# Side-chain replacements in a minibinder against Pcar_0065

A binder that covers a nonpolar patch bordered by charged residues has two chemical tasks. It must fit the patch closely enough to displace water, and it must accommodate charges that water already solvates well. The site considered here, on the UPF0758 protein Pcar_0065 from Syntrophotalea carbinolica, poses this problem on a mostly helical surface.

Target sequence: MPAIKDWPEDERPREKLLHRGAEALSDAELLALILRSGDAASGHSALDQGRLLIQQFDTLRQMATATTSELQAIKGIGPAKAAELQAVFELARRFGRNPLRPGDRYTSPQAVFAHFHERLRDHKRERFIALLLDSKNRLLREVGISEGSLTASIVHPRDVFAPVVRESAAAVLFVHNHPSGDPSPSREDLDITQRLREVGELMGVRVLDHIIIGDEGYVSLADRGVL

Starting binder, 78 residues: MSPYMRRIMRVVLEFFELAKGNLTRAQFEELERQMKEIYNIYRRLGGDPHELMLMIEAYQVVKLYADQILAEQARAAQ

Structure prediction before any mutation:
């Protein structure tokens, strides 16, 4: 066993990664690589700082939602290290993104969830979005319909269907988030969905689904038989 | 679906066809008159409250879009 004095502590995760691959590293060791070096003032190594981050935020997902101020609450994490951590988490979000672009065909609720999950799940406000589709279920346009406080926002059919008609959409699909993180539909969600479906029928526009985004998953009201 | 609701649907579809071209205020006002007449007749006959509500919703969509088109056309003519 090599003595600790022979290898600087801040260099051990790098050597472990190079010899055994990234899968061999703990979360704290991966964070230590990002942080690069410790903090002389606190006496904490980069690995010590990685452990403190795990302790403070419990999960990487919770850490990824932290503000720069919240990250800096860890002693030895200054503005530069906080920015580096946020940059890594932003790259991870971009790597996991599944873009839904104009011309792309709607195939499943899972594809819509994959596109919106990272964009919406951490928002403090409820957003209601309409995806306007052509007769072949290809995306014409994404339209924001409303944004509310932590109380329920009001969605009026005229605000939904005026843009739908303007764009000559043949179908529409709705997406919104619950700031609570729980994608279970409220009574109001069910009521507005039925109302929008009925107005859609009068307009000659198919309402394909209403997808509610939470922290860990989604609910499709079409899959629930509401639509 | 009542015959009155079917009439509303026909008026809405006619509006959307006219809106593809240059919609005139007179064209909209005639369609607006027809929608209001159908609603009032059905209401006086004791029509289904749910269908009456949907007729109001349909009118509001048509009105909002017509106002936008007419405003856009007025600005383009200046």
């Amino acid at each position: 066993m090599p003595a600790i004095k022979d290898w600087p502590e801040d260099e051990r995760p790098r050597e472990k990664l190079l010899h055994r691959g990234a899968e061999a590293l703990s979360d704290a060791e991966l964070l230590a690589l990002i942080l690069r070096s410790g903090d002389a003032a606190s006496g904490h190594s980069a690995l010590d700082q990685g452990r403190l981050l795990i302790q403070q935020f419990d999960t990487l997902r919770q850490m990824a939602t932290a503000t720069t101020s919240e990250l800096q609450a860890i002693k030895g994490i200054g503005p530069a290290k906080a920015a580096e951590l946020q940059a890594v988490f932003e790259l991870a979000r971009r790597f996991g993104r599944n873009p839904l672009r104009p011309g792309d065909r709607y195939t499943s609720p899972q594809a819509v969830f994959a596109h919106f999950h990272e964009r919406l799940r951490d928002h403090k406000r409820e957003r209601f979005i309409a995806l306007l589709l052509d007769s072949k279920n290809r995306l014409l346009r994404e339209v924001g319909i409303s944004e509310g406080s932590l109380t329920a926002s009001i969605v009026h059919p005229r605000d939904v269907f005026a843009p739908v008609v303007r764009e000559s959409a043949a179908a529409v699909l709705f997406v919104h988030n619950h700031p609570s993180g729980d994608p279970s539909p409220s009574r109001e969600d069910l009521d507005i969905t039925q109302r929008l479906r009925e107005v859609g029928e009068l307009m000659g526009v198919r309402v394909l689904d209403h997808i509610i985004i939470g922290d860990e998953g989604y609910v499709s009201l079409a899959d629930r038989g509401v639509l | 679906m009542s015959p009155y609701m079917r009439r509303i649907m026909r008026v809405v579809l006619e509006f959307f066809e006219l809106a593809k071209g240059n919609l005139t205020r007179a064209q909209f006002e005639e369609l607006e008159r027809q929608m209001k007449e159908i609603y009032n007749i059905y209401r006086r006959l004791g029509g289904d409250p749910h269908e009456l509500m949907l007729m109001i919703e349909a009118y509001q969509v048509v009105k909002l879009y017509a106002d936008q088109i007419l405003a856009e056309q007025a600005r383009a003519a200046q």

Every structure and binding verdict here comes from prediction, not measurement.

The binder's first and third helices face the target, whose nonpolar Phe161, Val165, Leu202 and Met203 share the site with charged Arg158, Arg166, Arg195 and Glu198. Each variant carries one replacement and is compared with the parent sequence, meaning the best design up to that point.

## Phe16Tyr

If Phe16Tyr is built into the binder, the target is predicted to find it a looser partner. Phe16, in helix 1, rests against target Val165 and Met203, whereas the variant cannot be placed reliably on the target. The added hydroxyl may be costly to bury among nonpolar groups. Phe16 stays.

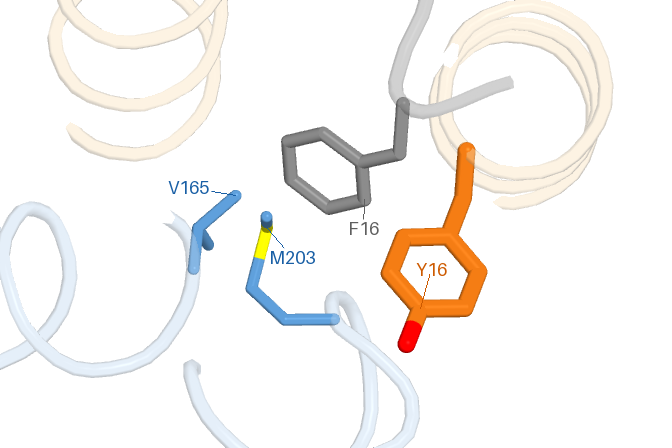
Phe16Tyr beside target Val165 and Met203, with the old side chain gray, the new one orange and target residues blue. These views use one predicted model apiece and draw its polar contacts as dashes; only those that persist from model to model count as bonds in the text.

## Tyr65Val

The Tyr65Val variant is predicted to bind far more tightly than the parent sequence. Valine keeps this helix 3 position in contact with target Val165 and Arg166 and adds Ala162, while binder Ile69 now reaches Arg166. A compact side chain probably lets the helix settle where the ring held it away. This variant becomes the parent sequence.

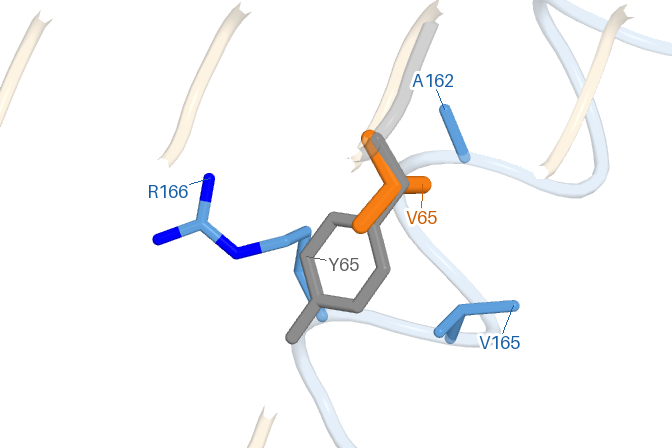
Tyr65Val with target Ala162, Val165 and Arg166.

## Glu57Ile

For Glu57Ile, the computed verdict is destabilizing for binding. Both side chains touch target Pro157 and Val199, and binder Ala58 gains contact with Leu202, so packing does not explain the loss. Charge may: in the starting model, though not in this particular comparison, Glu57 pairs with target Arg195. Glutamate is kept.

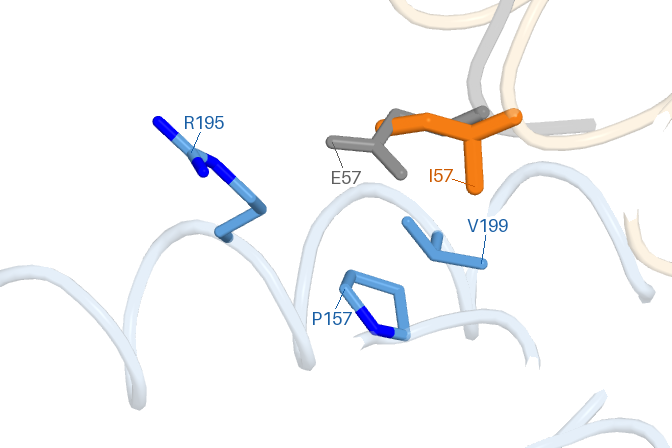
Glu57Ile with target Pro157, Arg195 and Val199.

## Gln68Asp

Gln68Asp is expected to make a poorer binder than the parent sequence. Gln68, in helix 3, hydrogen-bonds to target Arg166, which aspartate only grazes. Although a negative charge should suit arginine, aspartate is one methylene shorter and probably lacks the reach. Gln68 remains.

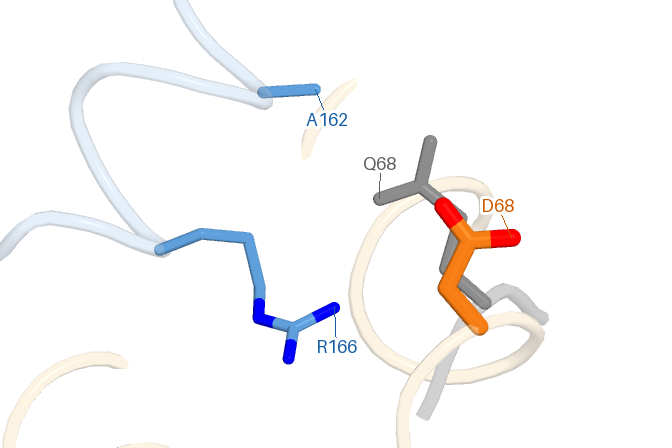
Gln68Asp with target Ala162 and Arg166.

## Glu72Tyr

With Glu72Tyr, the modelled binder holds the target far more loosely. The salt bridge from Glu72 to target Arg166 disappears, tyrosine finds no lasting partner, and binder Ile69 also loses Arg166. The charge pair may therefore help hold the arginine against helix 3. Glu72 is retained.

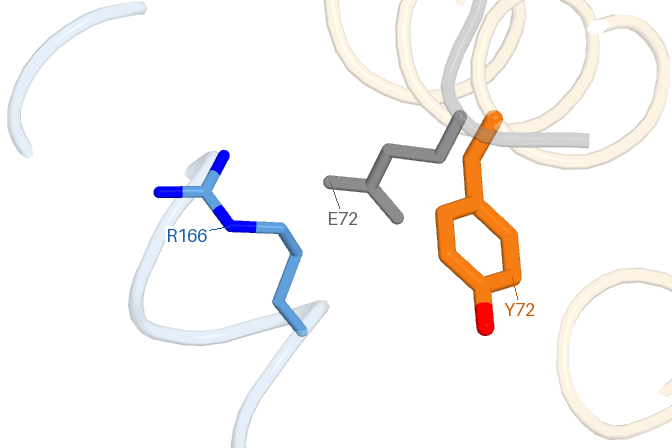
Glu72Tyr with target Arg166.

## Leu64Ile

The predicted affinity of Leu64Ile is similar to that of the parent sequence. Either isomer lies against target Arg158 and Ala162, suggesting that a nonpolar side chain of this size serves with either branching pattern. The parent sequence keeps leucine.

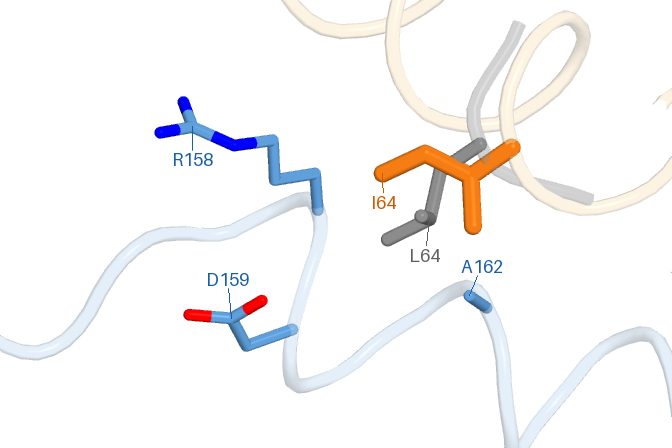
Leu64Ile with target Arg158, Asp159 and Ala162.

## Met5Leu

If Met5Leu is introduced, the target is expected to find the binder a tighter partner. This helix 1 position meets target Leu202 before and after, so the contacts alone give no reason. Leucine has fewer rotatable bonds and may lose less freedom on packing. Leu5 joins Val65 in the parent sequence.

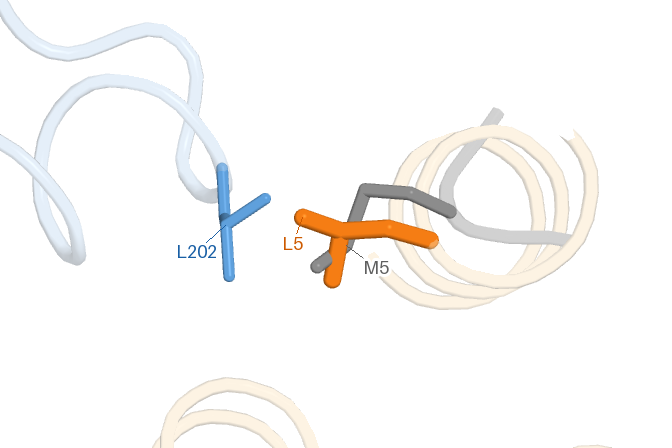
Met5Leu with target Leu202.

## Leu54Tyr

The Leu54Tyr variant is computed to bind far less tightly than the parent sequence. Leu54, in helix 3, leans on target Glu198, but with tyrosine no dependable arrangement of the complex emerges. The long, rigid ring may not fit between the helices. The replacement is dropped.

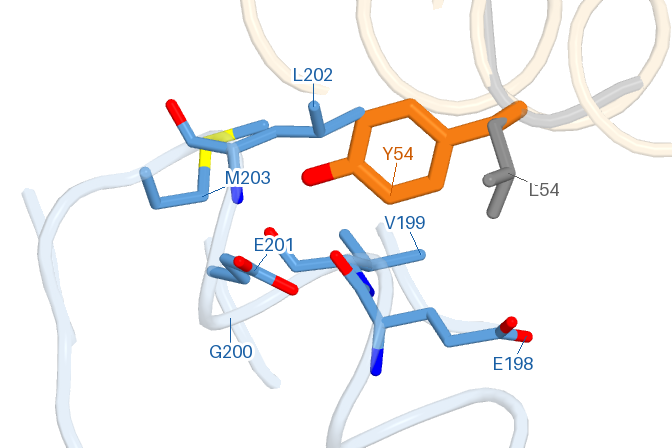
Leu54Tyr laid onto the parent's pose, with target residues Glu198 through Met203.

## Leu54Phe

The predicted verdict on Leu54Phe is strongly destabilizing for binding. Leucine's contact with target Glu198 again gives way to an uncertain binding mode. Because phenylalanine lacks tyrosine's hydroxyl, the aromatic ring is the likelier obstacle in both variants. Leu54 stays.

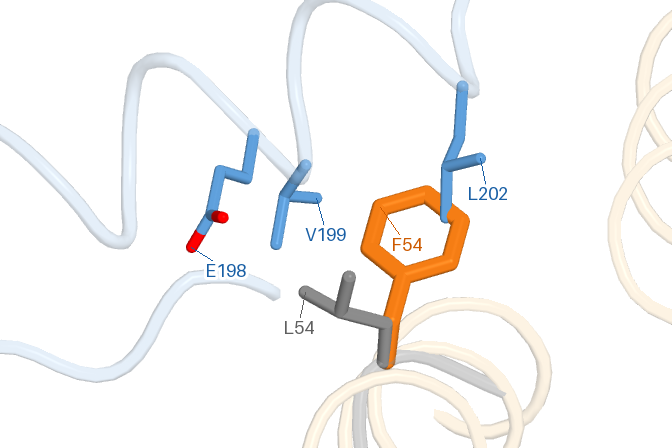
Leu54Phe laid onto the parent's pose, with target Glu198, Val199 and Leu202.

## Gln68Tyr

Gln68Tyr is expected to give a much poorer binder than the parent sequence. Tyrosine lies against target Arg166 without glutamine's hydrogen bond, and that arginine loses both its contact with binder Ile69 and its salt bridge to Glu72. The ring appears to disturb a whole network. With aspartate also unfavorable, Gln68 is kept.

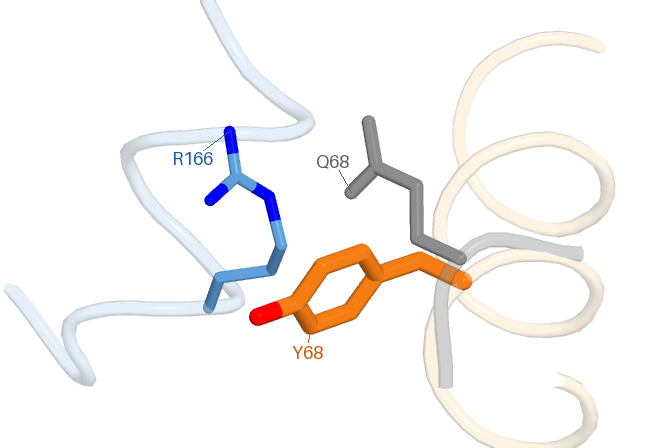
Gln68Tyr with target Arg166.

## Val65Gln

With Val65Gln, the binder is predicted to hold the target much more loosely. Valine nestles against target Ala162, Val165 and Arg166, while the glutamine variant has no trustworthy placement. Since tyrosine also fares far worse than valine, this space seems to suit a short, nonpolar side chain. Val65 remains.

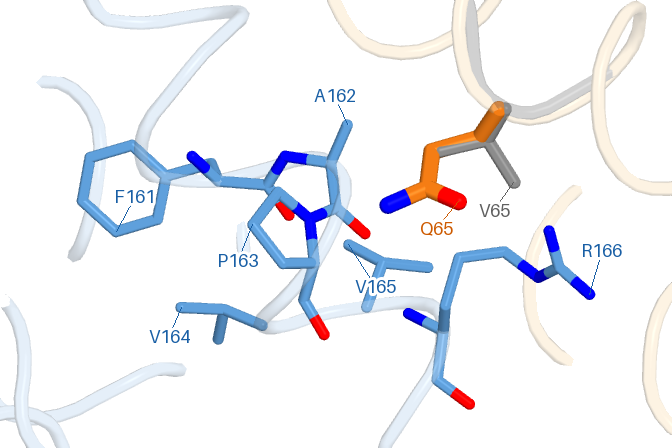
Val65Gln laid onto the parent's pose, with target residues Phe161 through Arg166.

## Val61Ala

The computed affinity of Val61Ala is far lower than that of the parent sequence. Val61, in helix 3, touches target Arg158, Phe161 and Met203, and alanine no longer reaches Phe161. New contacts from binder Ile8 and Ala58 to target Leu202 do not make up for what is probably a cavity in the nonpolar interface. Valine is retained.

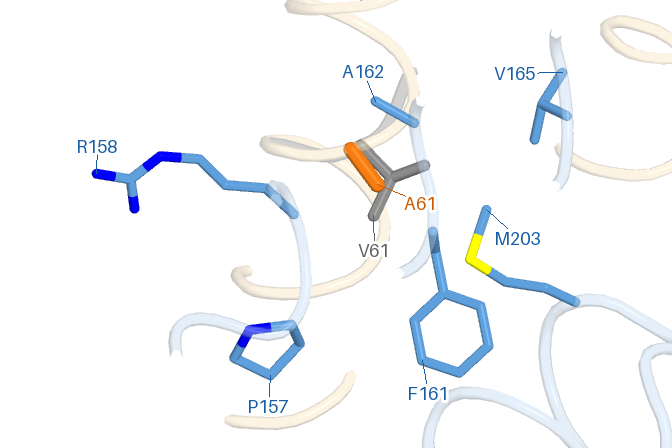
Val61Ala with target residues including Arg158, Phe161 and Met203.

## Glu57Asp

If Glu57Asp is made, the target is predicted to find the binder an essentially unchanged partner. Aspartate preserves the contacts with target Pro157 and Val199 and the salt bridge to Arg195, which binder Met53 now touches too. A shorter acid seems sufficient here, but without a clear gain Glu57 stays.

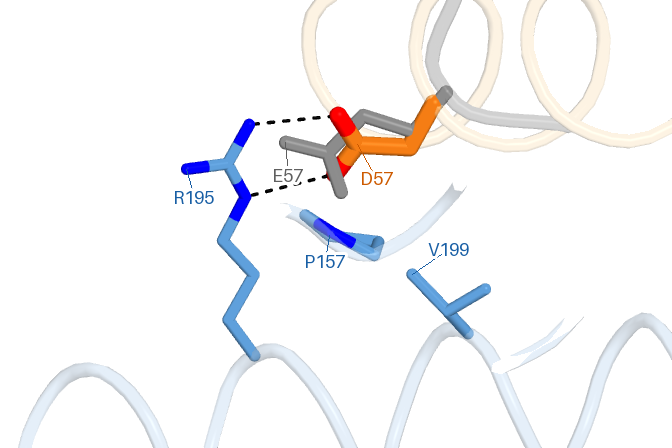
Glu57Asp with target Pro157, Arg195 and Val199.

## Gln60Glu

The Gln60Glu variant is modelled as binding about as tightly as the parent sequence. This helix 3 position still lies along target Arg158, and its hydrogen bond becomes a salt bridge. The cost of stripping water from a new charge may cancel the added attraction. Gln60 is kept.

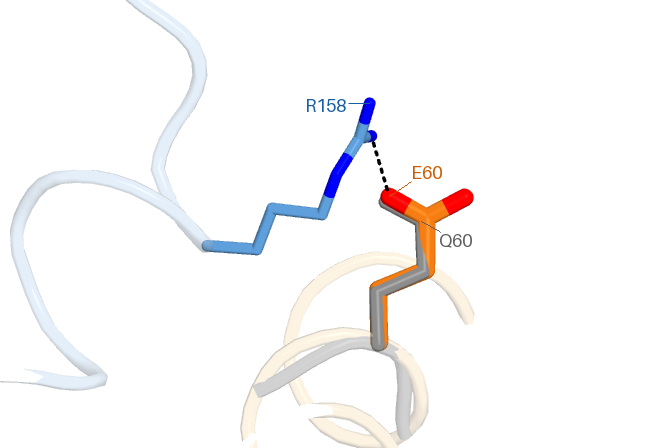
Gln60Glu with target Arg158.

## Val61Tyr

For Val61Tyr, the computed verdict is severely destabilizing for binding. Valine fits among target Arg158, Phe161 and Met203, whereas tyrosine leaves the binder's position unresolved. Taken with the alanine variant, this suggests a space that alanine underfills and tyrosine overfills. Val61 remains.

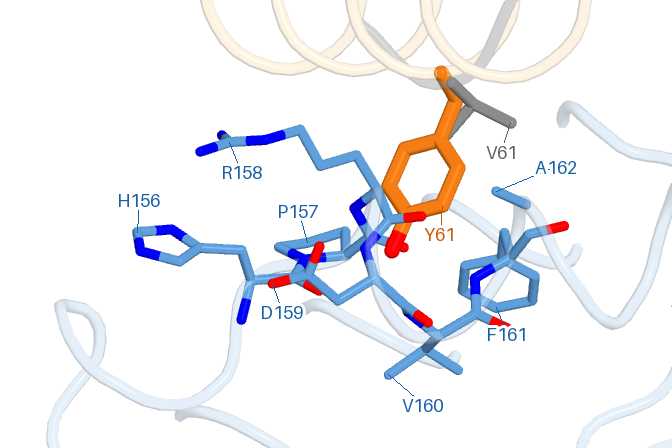
Val61Tyr laid onto the parent's pose, with target residues His156 through Ala162.

## Glu57Val

Glu57Val is expected to yield a poorer binder than the parent sequence. Valine still meets target Pro157 and Val199 but cannot form the salt bridge to Arg195. Isoleucine and valine both lose ground where aspartate does not, which points to charge, although their β-branching may also suit the helix poorly. Glu57 is retained.

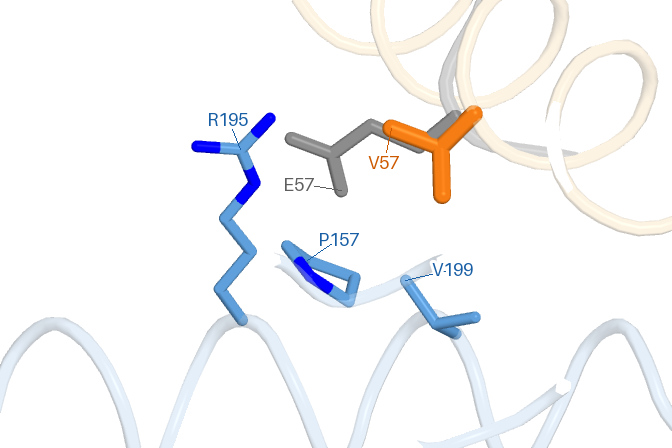
Glu57Val with target Pro157, Arg195 and Val199.

## Val12Ser

With Val12Ser, the binder is predicted to hold the target more tightly. Serine keeps valine's contact with target Met203. Further along helix 1, binder Leu13 now reaches Met203, and Phe16 gains the target loop residues Ser168 and Val205. The smaller side chain may let its neighbors approach more closely, so the benefit need not come from the hydroxyl. Ser12 is carried forward.

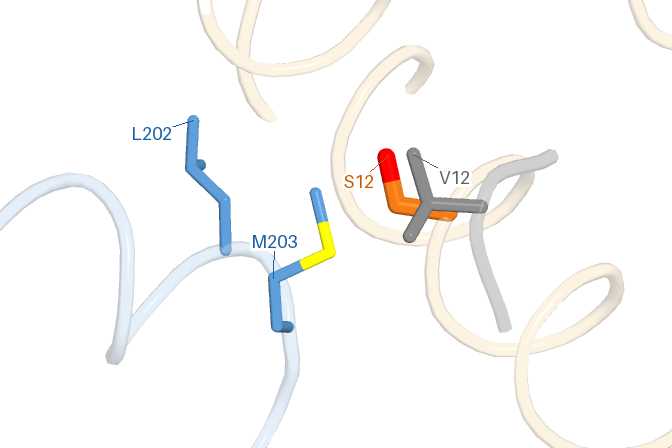
Val12Ser with target Leu202 and Met203.

## Met5Leu + Val12Ser + Tyr65Val

The best design of the series combines Met5Leu + Val12Ser + Tyr65Val. It is predicted to bind far better than the starting binder, and its interface is modelled with confidence.

Final sequence: MSPYLRRIMRVSLEFFELAKGNLTRAQFEELERQMKEIYNIYRRLGGDPHELMLMIEAYQVVKLVADQILAEQARAAQ

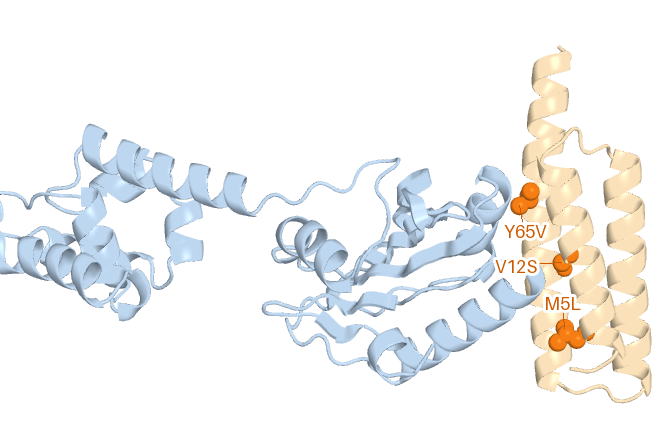
The final complex, with the target pale blue, the binder pale orange and the side chains of Met5Leu + Val12Ser + Tyr65Val as orange spheres.

## What this target wants from a binder

On the nonpolar patch, the predictions favor closely sized aliphatic side chains from helix 3. Binder Val61 fits against target Phe161 and Met203, and Val65 against Ala162 and Val165, while position 64 accepts leucine or isoleucine. From helix 1, they favor leucine at 5 against target Leu202, a small serine at 12 beside Met203, and phenylalanine at 16 against Val165, Ser168 and Val205.

At the charged border, they favor polar partners with sufficient reach. Binder Gln68 and Glu72, with Ile69 packed alongside, engage target Arg166. Either acid at position 57 serves target Arg195, and either glutamine or glutamate at 60 serves Arg158. Target Glu198 is met by binder Leu54 and by a hydrogen bond from His50, a position not varied here.

The predictions argue most strongly against aromatic rings at binder position 54, tyrosine at 61, 65, 68 or 72, alanine at 61 and glutamine at 65. Tyrosine at 16, aspartate at 68, and isoleucine or valine at 57 carry smaller but clear predicted costs.